User: The target is a bacterial N-acetyltransferase: MAPGTIRTARETDLPDIVAIYNASIPGRLATADTEPVTVAQRADWFRSFDPSSRPLWVLEEGGEVRAWLSLRSFYGRPAYHRTVEMAVYVASEYQRRGYAGRLLAHALEAAPGLGIATLLAFVFAHNGPSVDLFMRHGFAGWGRLPRVAELDGVERDLLILGRRL

The starting nanobody, numbered sequentially like the target: QVQLVESGGGLVQAGGSLRLSCAASGSTLRDSDVGWYRQAPGKQRELVATIILKDFIRYADSVKGRFTISRDNAKNTVYLQMNSLKPEDTAVYYCRHILVTADAQPIYWGQGTQVTVSS

This is the structural model for those sequences.
Amino acid sequence: MAPGTIRTARETDLPDIVAIYNASIPGRLATADTEPVTVAQRADWFRSFDPSSRPLWVLEEGGEVRAWLSLRSFYGRPAYHRTVEMAVYVASEYQRRGYAGRLLAHALEAAPGLGIATLLAFVFAHNGPSVDLFMRHGFAGWGRLPRVAELDGVERDLLILGRRL
Amino acid sequence: QVQLVESGGGLVQAGGSLRLSCAASGSTLRDSDVGWYRQAPGKQRELVATIILKDFIRYADSVKGRFTISRDNAKNTVYLQMNSLKPEDTAVYYCRHILVTADAQPIYWGQGTQVTVSS
Repeated sequence: MAPGTIRTARETDLPDIVAIYNASIPGRLATADTEPVTVAQRADWFRSFDPSSRPLWVLEEGGEVRAWLSLRSFYGRPAYHRTVEMAVYVASEYQRRGYAGRLLAHALEAAPGLGIATLLAFVFAHNGPSVDLFMRHGFAGWGRLPRVAELDGVERDLLILGRRL
Repeated sequence: QVQLVESGGGLVQAGGSLRLSCAASGSTLRDSDVGWYRQAPGKQRELVATIILKDFIRYADSVKGRFTISRDNAKNTVYLQMNSLKPEDTAVYYCRHILVTADAQPIYWGQGTQVTVSS
């Protein structure tokens, strides 16, 4: 039996969502943030999601959030209304159990009903696992922004991976 | 109509080498993200190597340093040079193309070629 249930995030999930996000920061792979964020700092971010158009989903197992996925407007201008950027995070002790892939598959299936035609992922080029995940789910290389980030004094490239629906 | 045909699989002793080829027809390799995947019995298909954005190459950790992906755009063919083969490399190997410039970015798979590495 595949474990866990995918559902819309509730505000009571925010501490777990923040904890999973913060756990990704030290690895210098998944996020451009270099210092932990607080639940309070992410409250407005959480409330900006709308389940009918720009969802935030969690994968819950045994009452605990194991992973989450967000769809947010790309750039926020009206011409881009059918385009979203996707982010997915998995609790570090539950990685490599297929949870990110399940969330990504869920998002791809739901996206047309949300009016979404294009999904983007912005992934550091050195984040091999993330690149591999998106490639397995049919994302293609659309762009490479050389040396646009600096993490601990090291310049990093940002990939733009894209999928049309 | 796009078709991908793998060749070069077979039986080889541990420590040996094989070179897989994936010839494409009906599409231009130059306009594709390409890769090799493998599936062992009872396991899920896993990524082995990819080339995206023309020259961005990635390898699975389990094959890094032993396998080399390359392409020849003039022959419309993708290669996988497999050296220092181990029994755990035994699998059906599939090439995959994503047509980056086509609408909906269609994904094409080859039929697969068996690689068997004996101890």

Advisor: Every structure and effect on binding described here comes from computation, not experiment.

User: The first round pairs F56->L with Q105->N. Binder F56 rests against target A125, R144 and L159, while Q105 hydrogen-bonds to target W142 and the G162 backbone. Is the pair tolerated without loss of affinity?

Advisor: No, predicted affinity falls, so the starting design stays. L56 reaches only L159, and N105 keeps the G162 bond but trades W142 for target A140. Either shortened side chain could be responsible.

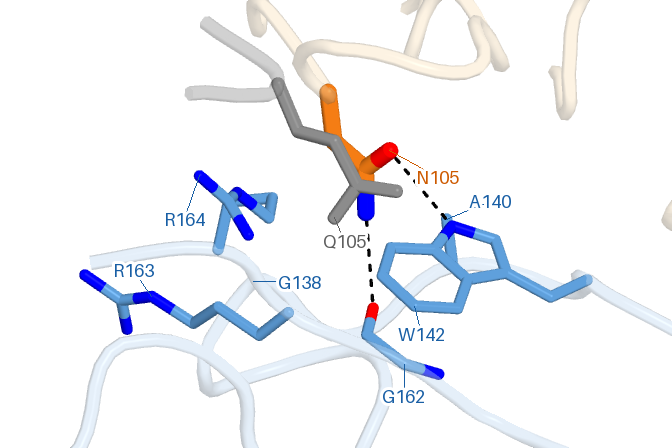
Q105->N near target W142 and G162, with the old side chain gray, the new one orange and target residues blue. These views use one predicted model apiece and draw its polar contacts as dashes; a bond that most other predictions lack is treated as absent in the text.

User: Next, F56->L comes with R58->L. Binder R58 touches target G128 and V131 and forms a salt bridge with D132. Does this variant hold on as well?

Advisor: About as well, by prediction, and it is not adopted. L56 touches only R144 and L58 merely grazes the target. New hydrogen bonds from binder Y37 and R45 to target D132 and R136 may compensate.

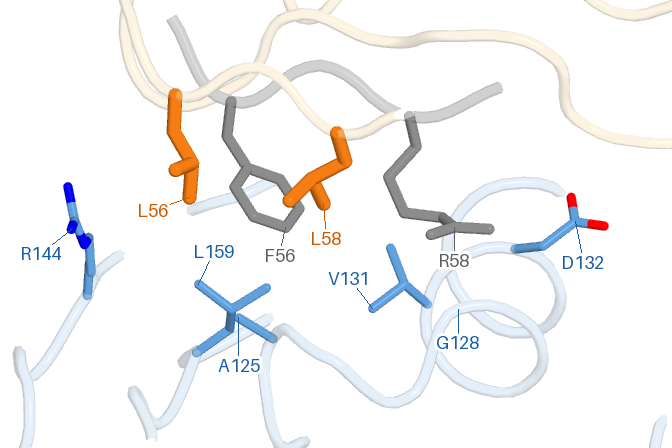
F56->L and R58->L near target V131, D132 and R144.

User: Binder L53 lies along target G141, W142 and G143. Is L53->T stronger, weaker or unchanged?

Advisor: Much weaker in the prediction, with no reliable placement of the binder. Small, polar threonine probably covers this strand poorly.

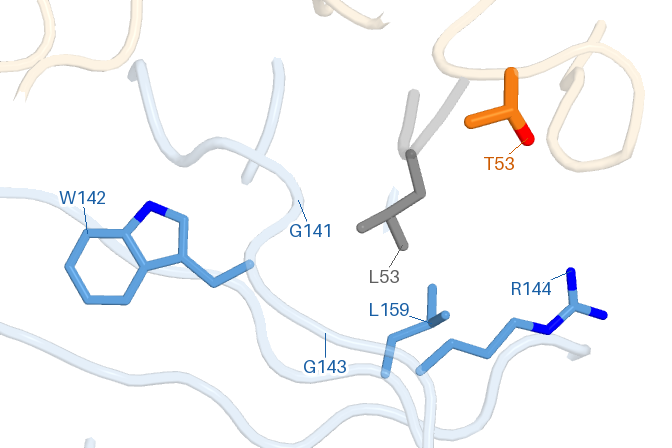
L53->T, overlaid on the earlier pose, beside target G141 through R144.

User: What is the expected effect of F56->W, R58->L and R96->M? F56 and R58 have their original contacts, and binder R96 hydrogen-bonds to the target's M135 backbone.

Advisor: They are expected to enhance binding, making this the best design so far. W56 keeps all three of phenylalanine's partners, L58 touches V131, and M96 meets M135. Binder Y37 and R45 engage target R136 and binder T50 reaches M135, while V100 loses its hold on target A140. More nonpolar coverage may help, but the credit cannot be divided.

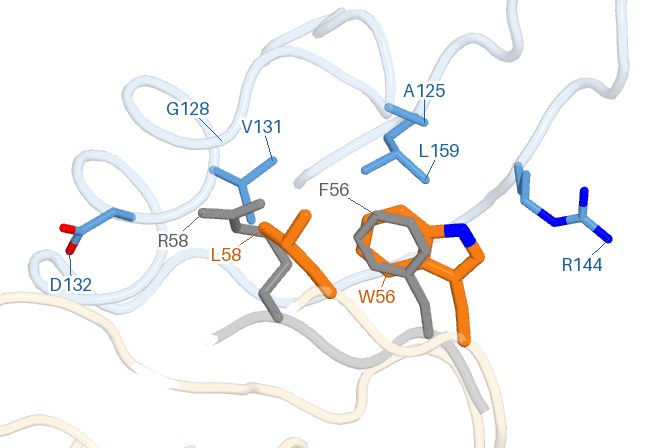
F56->W and R58->L near target A125, V131, R144 and L159.

User: Binder M96 now leans on target M135. Is M96->H tolerated?

Advisor: No, modelled affinity drops, so methionine stays. Histidine still touches M135, while binder I107 shifts from target R136 to H137 and G138. A flexible, nonpolar chain may fit better than a polar ring.

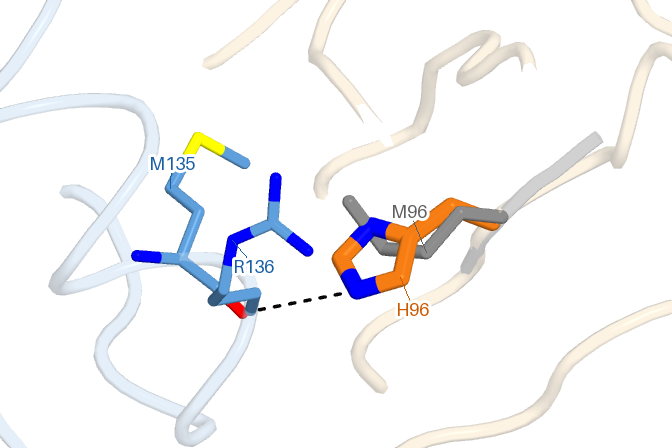
M96->H beside target M135 and R136.

User: Binder D33 hydrogen-bonds to the target's G141 backbone, L53 spans G141 through R144, and I98 touches M135 and G138. With D33->L, L53->Y and I98->Y, does it hold on as well?

Advisor: No, it is predicted to hold far less well, and no dependable pose emerges. Leucine cannot make aspartate's hydrogen bond, and the tyrosines may crowd the interface.

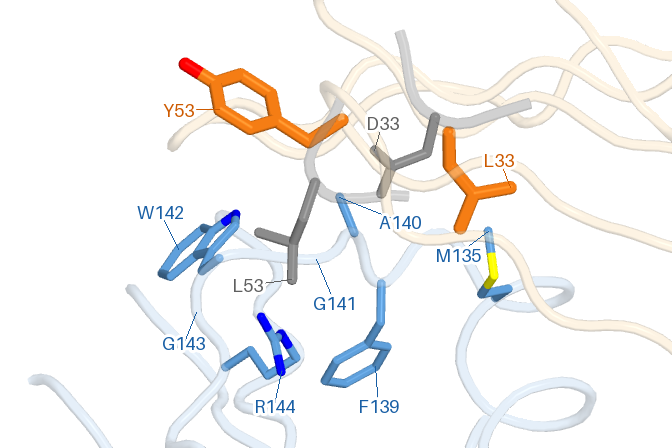
L53->Y and D33->L, overlaid on the earlier pose, near target A140 through R144.

User: Binder L58 touches target V131, and I107 touches R136. Do L58->M and I107->L make it stronger, weaker or no different?

Advisor: Stronger, by prediction, and both carry forward. M58 reaches G128 as well as V131, L107 stays on R136, and binder Y37 gains a bond to the target's D132 backbone. Methionine's reach may help, though neither substitution is tested alone.

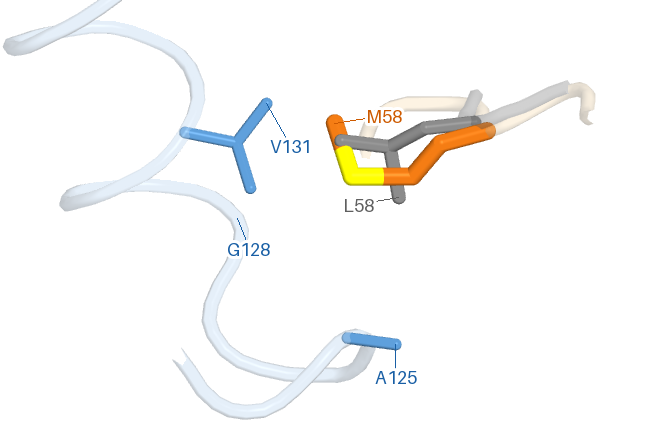
L58->M near target A125, G128 and V131.

User: Binder L99 has no steady target contact. What should L99->D do?

Advisor: It is expected to enhance binding and joins the best design so far. D99 has no steady contact either, but binder D33 and I98 now touch target A140, and I52 reaches G141. The effect may be indirect, perhaps through the shape of CDR3.

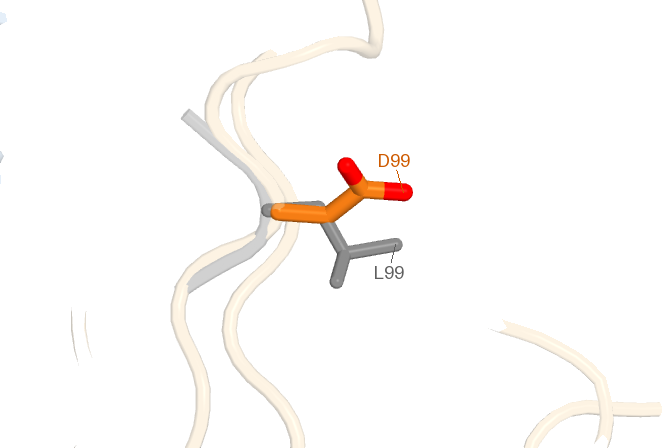
L99->D, with no target residue close enough to draw.

User: Is L53->F tolerated, where leucine covers target G141 through R144?

Advisor: No, computed affinity declines. F53 keeps those contacts and adds target L159, but neighboring binder I52 loses G141 and L159. The ring seems to gain ground at its neighbor's expense, and leucine stays.

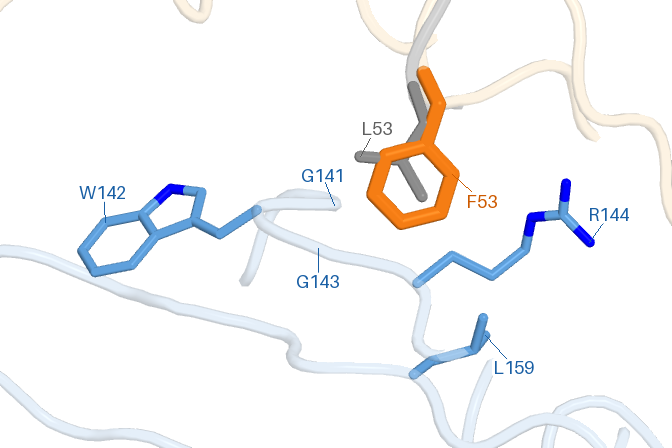
L53->F beside target G141 through R144 and L159.

User: This round combines T28->S, W56->F and M96->R. Binder T28 has no lasting contact, W56 covers target A125, R144 and L159, and M96 meets M135. Does the variant hold on as well?

Advisor: No, its predicted hold is far weaker. S28 remains unengaged and R96 still touches M135, but F56 misses A125. Binder Y37 loses both bonds to the target backbone, and T50 leaves M135. The two reversions are the likelier causes.

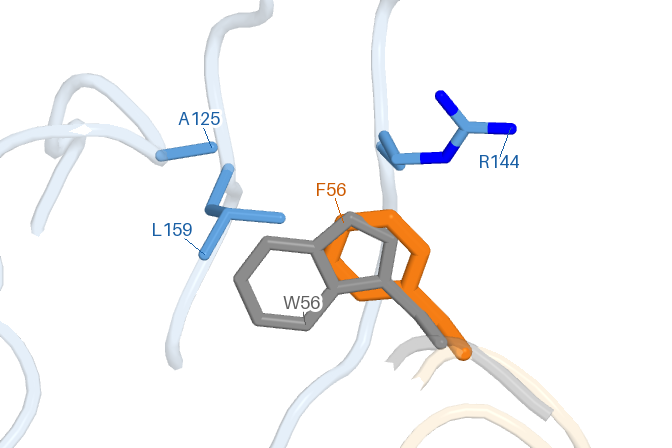
W56->F near target A125, R144 and L159.

User: Binder D33 touches target A140 and bonds to G141, and W56 sits as before. Is D33->E with W56->M stronger, weaker or unchanged?

Advisor: Far weaker, as modelled. E33 loses the G141 bond, M56 lacks the A125 contact, and binder M96 comes off M135. Both the longer acid and the missing ring could contribute.

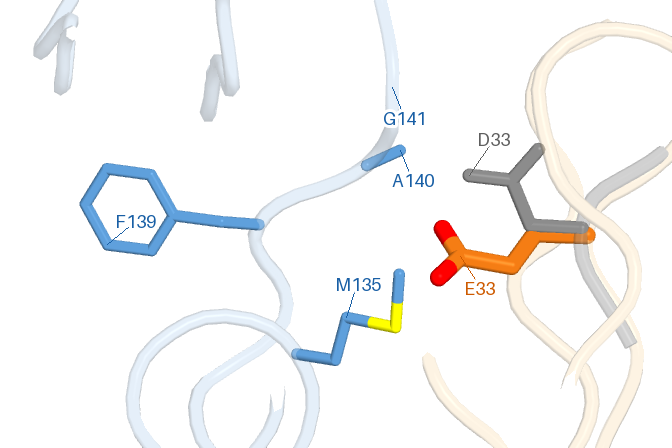
D33->E near target A140 and G141.

User: What is expected from D33->M with V100->I? Binder V100 only brushes target A140, which D33 also touches.

Advisor: Binding is expected to diminish sharply, and the pose is too uncertain to read contacts. Methionine's inability to replace the G141 hydrogen bond is a plausible cause, although V100->I may contribute.

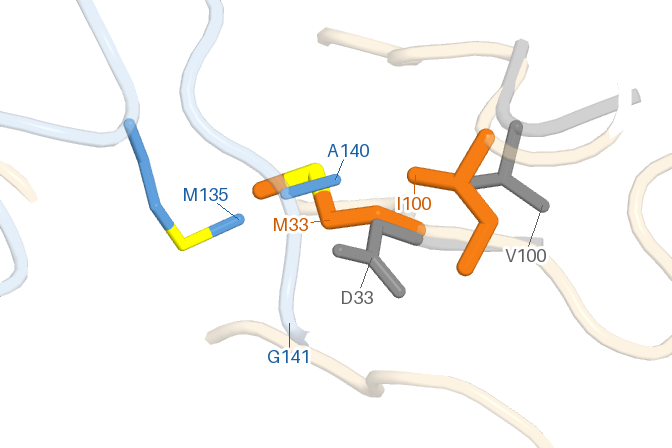
D33->M and V100->I, overlaid on the earlier pose, near target A140 and G141.

User: Is D33->T tolerated together with L107->G, which removes a side chain resting on target R136?

Advisor: No, predicted affinity falls steeply. T33 keeps A140 and the G141 bond and adds M135, but G107 only grazes target G138, and binder Y37 and Q105 each lose a bond to the target backbone. Lost leucine packing or a looser loop may matter; keeping the G141 bond is not enough.

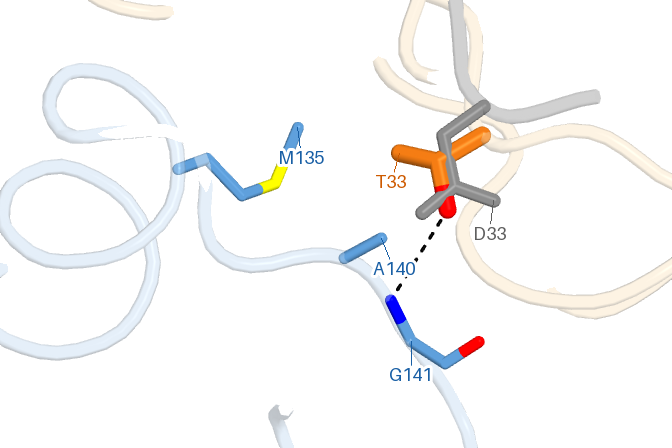
D33->T near target M135, A140 and G141.

User: Binder L53 lines the target's G141 strand, W56 covers A125, R144 and L159, and M58 meets G128 and V131. Do L53->Y, W56->I and M58->Y strengthen binding, weaken it or leave it alone?

Advisor: They greatly weaken predicted binding. Y53 keeps the strand contacts and Y58 adds a bond to the A125 backbone, but I56 scarcely reaches R144 and L159. Binder Y37 and L47 also lose backbone hydrogen bonds. Removing the broad ring at 56 is one possible cause.

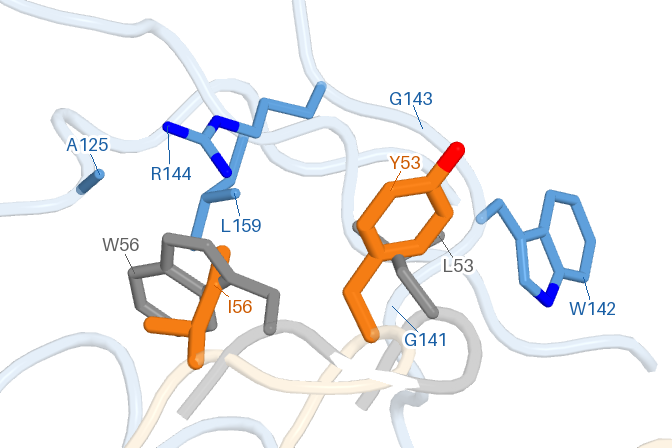
L53->Y and W56->I near target A125, W142, R144 and L159.

User: Binder T50 sits against target M135. What is the expected effect of T50->Y?

Advisor: A large expected loss of binding. Y50 keeps M135 and adds V131, while binder Y37 loses its bond to the R136 backbone and gains one to the D132 side chain. The bulky ring probably disturbs the fit against this helix.

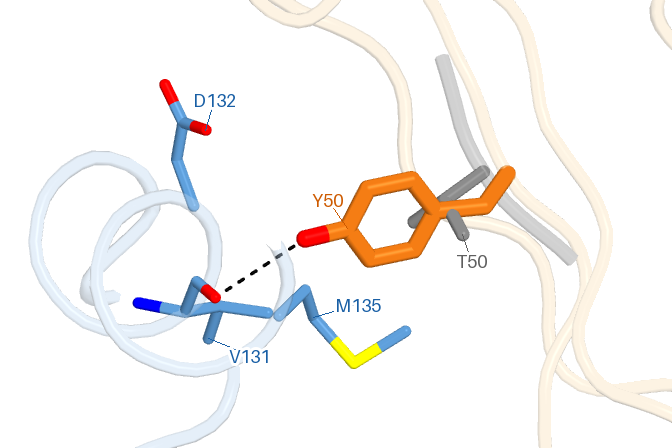
T50->Y beside target V131, D132 and M135.

User: Binder I52 nestles among target M135, G141 and L159. Is I52->T tolerated?

Advisor: No, computed affinity drops greatly, with no trustworthy pose. This largely nonpolar patch likely needs more hydrophobic bulk than threonine offers.

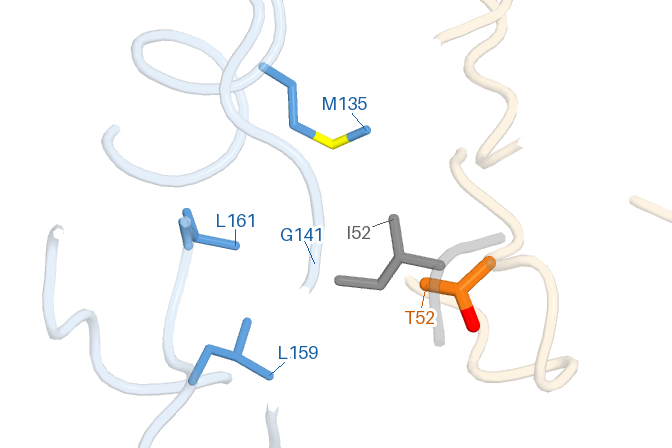
I52->T, overlaid on the earlier pose, near target M135, G141 and L159.

User: With D33->E alone, replacing the aspartate that touches target A140 and bonds to G141, does the binder hold on as well?

Advisor: No, far less well in the prediction. E33 keeps A140 but loses the G141 bond, and binder Y37 loses both bonds to the target backbone. The charge is unchanged, so the extra length probably spoils the geometry.

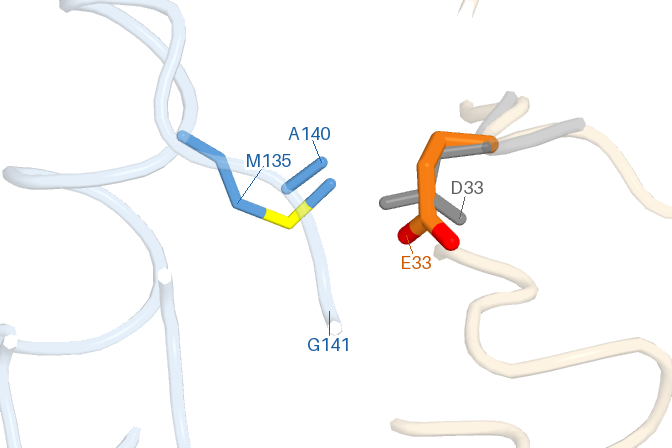
D33->E beside target M135, A140 and G141.

User: Which design is best overall?

Advisor: The one carrying F56->W, R58->M, R96->M, L99->D and I107->L. It has a confidently modelled interface and is predicted to bind far better than the start.

Its sequence: QVQLVESGGGLVQAGGSLRLSCAASGSTLRDSDVGWYRQAPGKQRELVATIILKDWIMYADSVKGRFTISRDNAKNTVYLQMNSLKPEDTAVYYCMHIDVTADAQPLYWGQGTQVTVSS

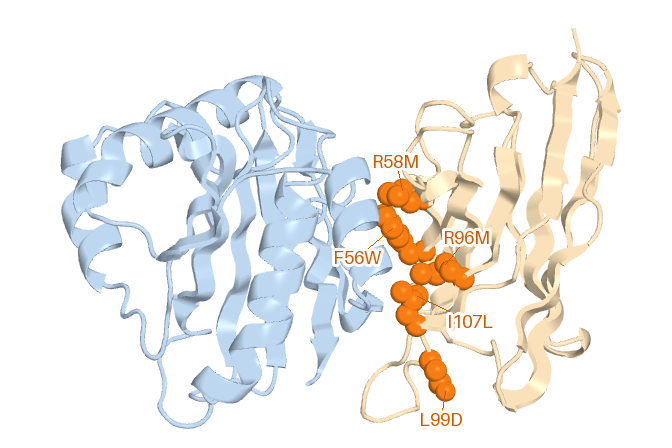
The final complex, with the target pale blue, the binder pale orange and side chains that differ from the start as orange spheres.

User: What does this target want from a binder?

Advisor: The predictions favor closely fitted nonpolar side chains combined with hydrogen bonds to the target backbone. Along the target's A140 to R144 strand, that means a short aspartate at binder position 33, aliphatic I52 and L53, and Q105 bonding to W142 and G162. Broad, aromatic W56 covers target A125, R144 and L159.

Against the target's G128 to R136 helix, they favor small T50, flexible M58 and M96, and nonpolar I98 and L107, supported by framework Y37, R45 and L47. Aspartate is preferred to leucine at 99 despite making no steady contact. The evidence at 56, 58, 98, 105 and 107 comes only from combined substitutions.

They disfavor lengthening D33, putting threonine at 52 or 53, and introducing rings at 50, 53 or 96, even where a ring adds contacts.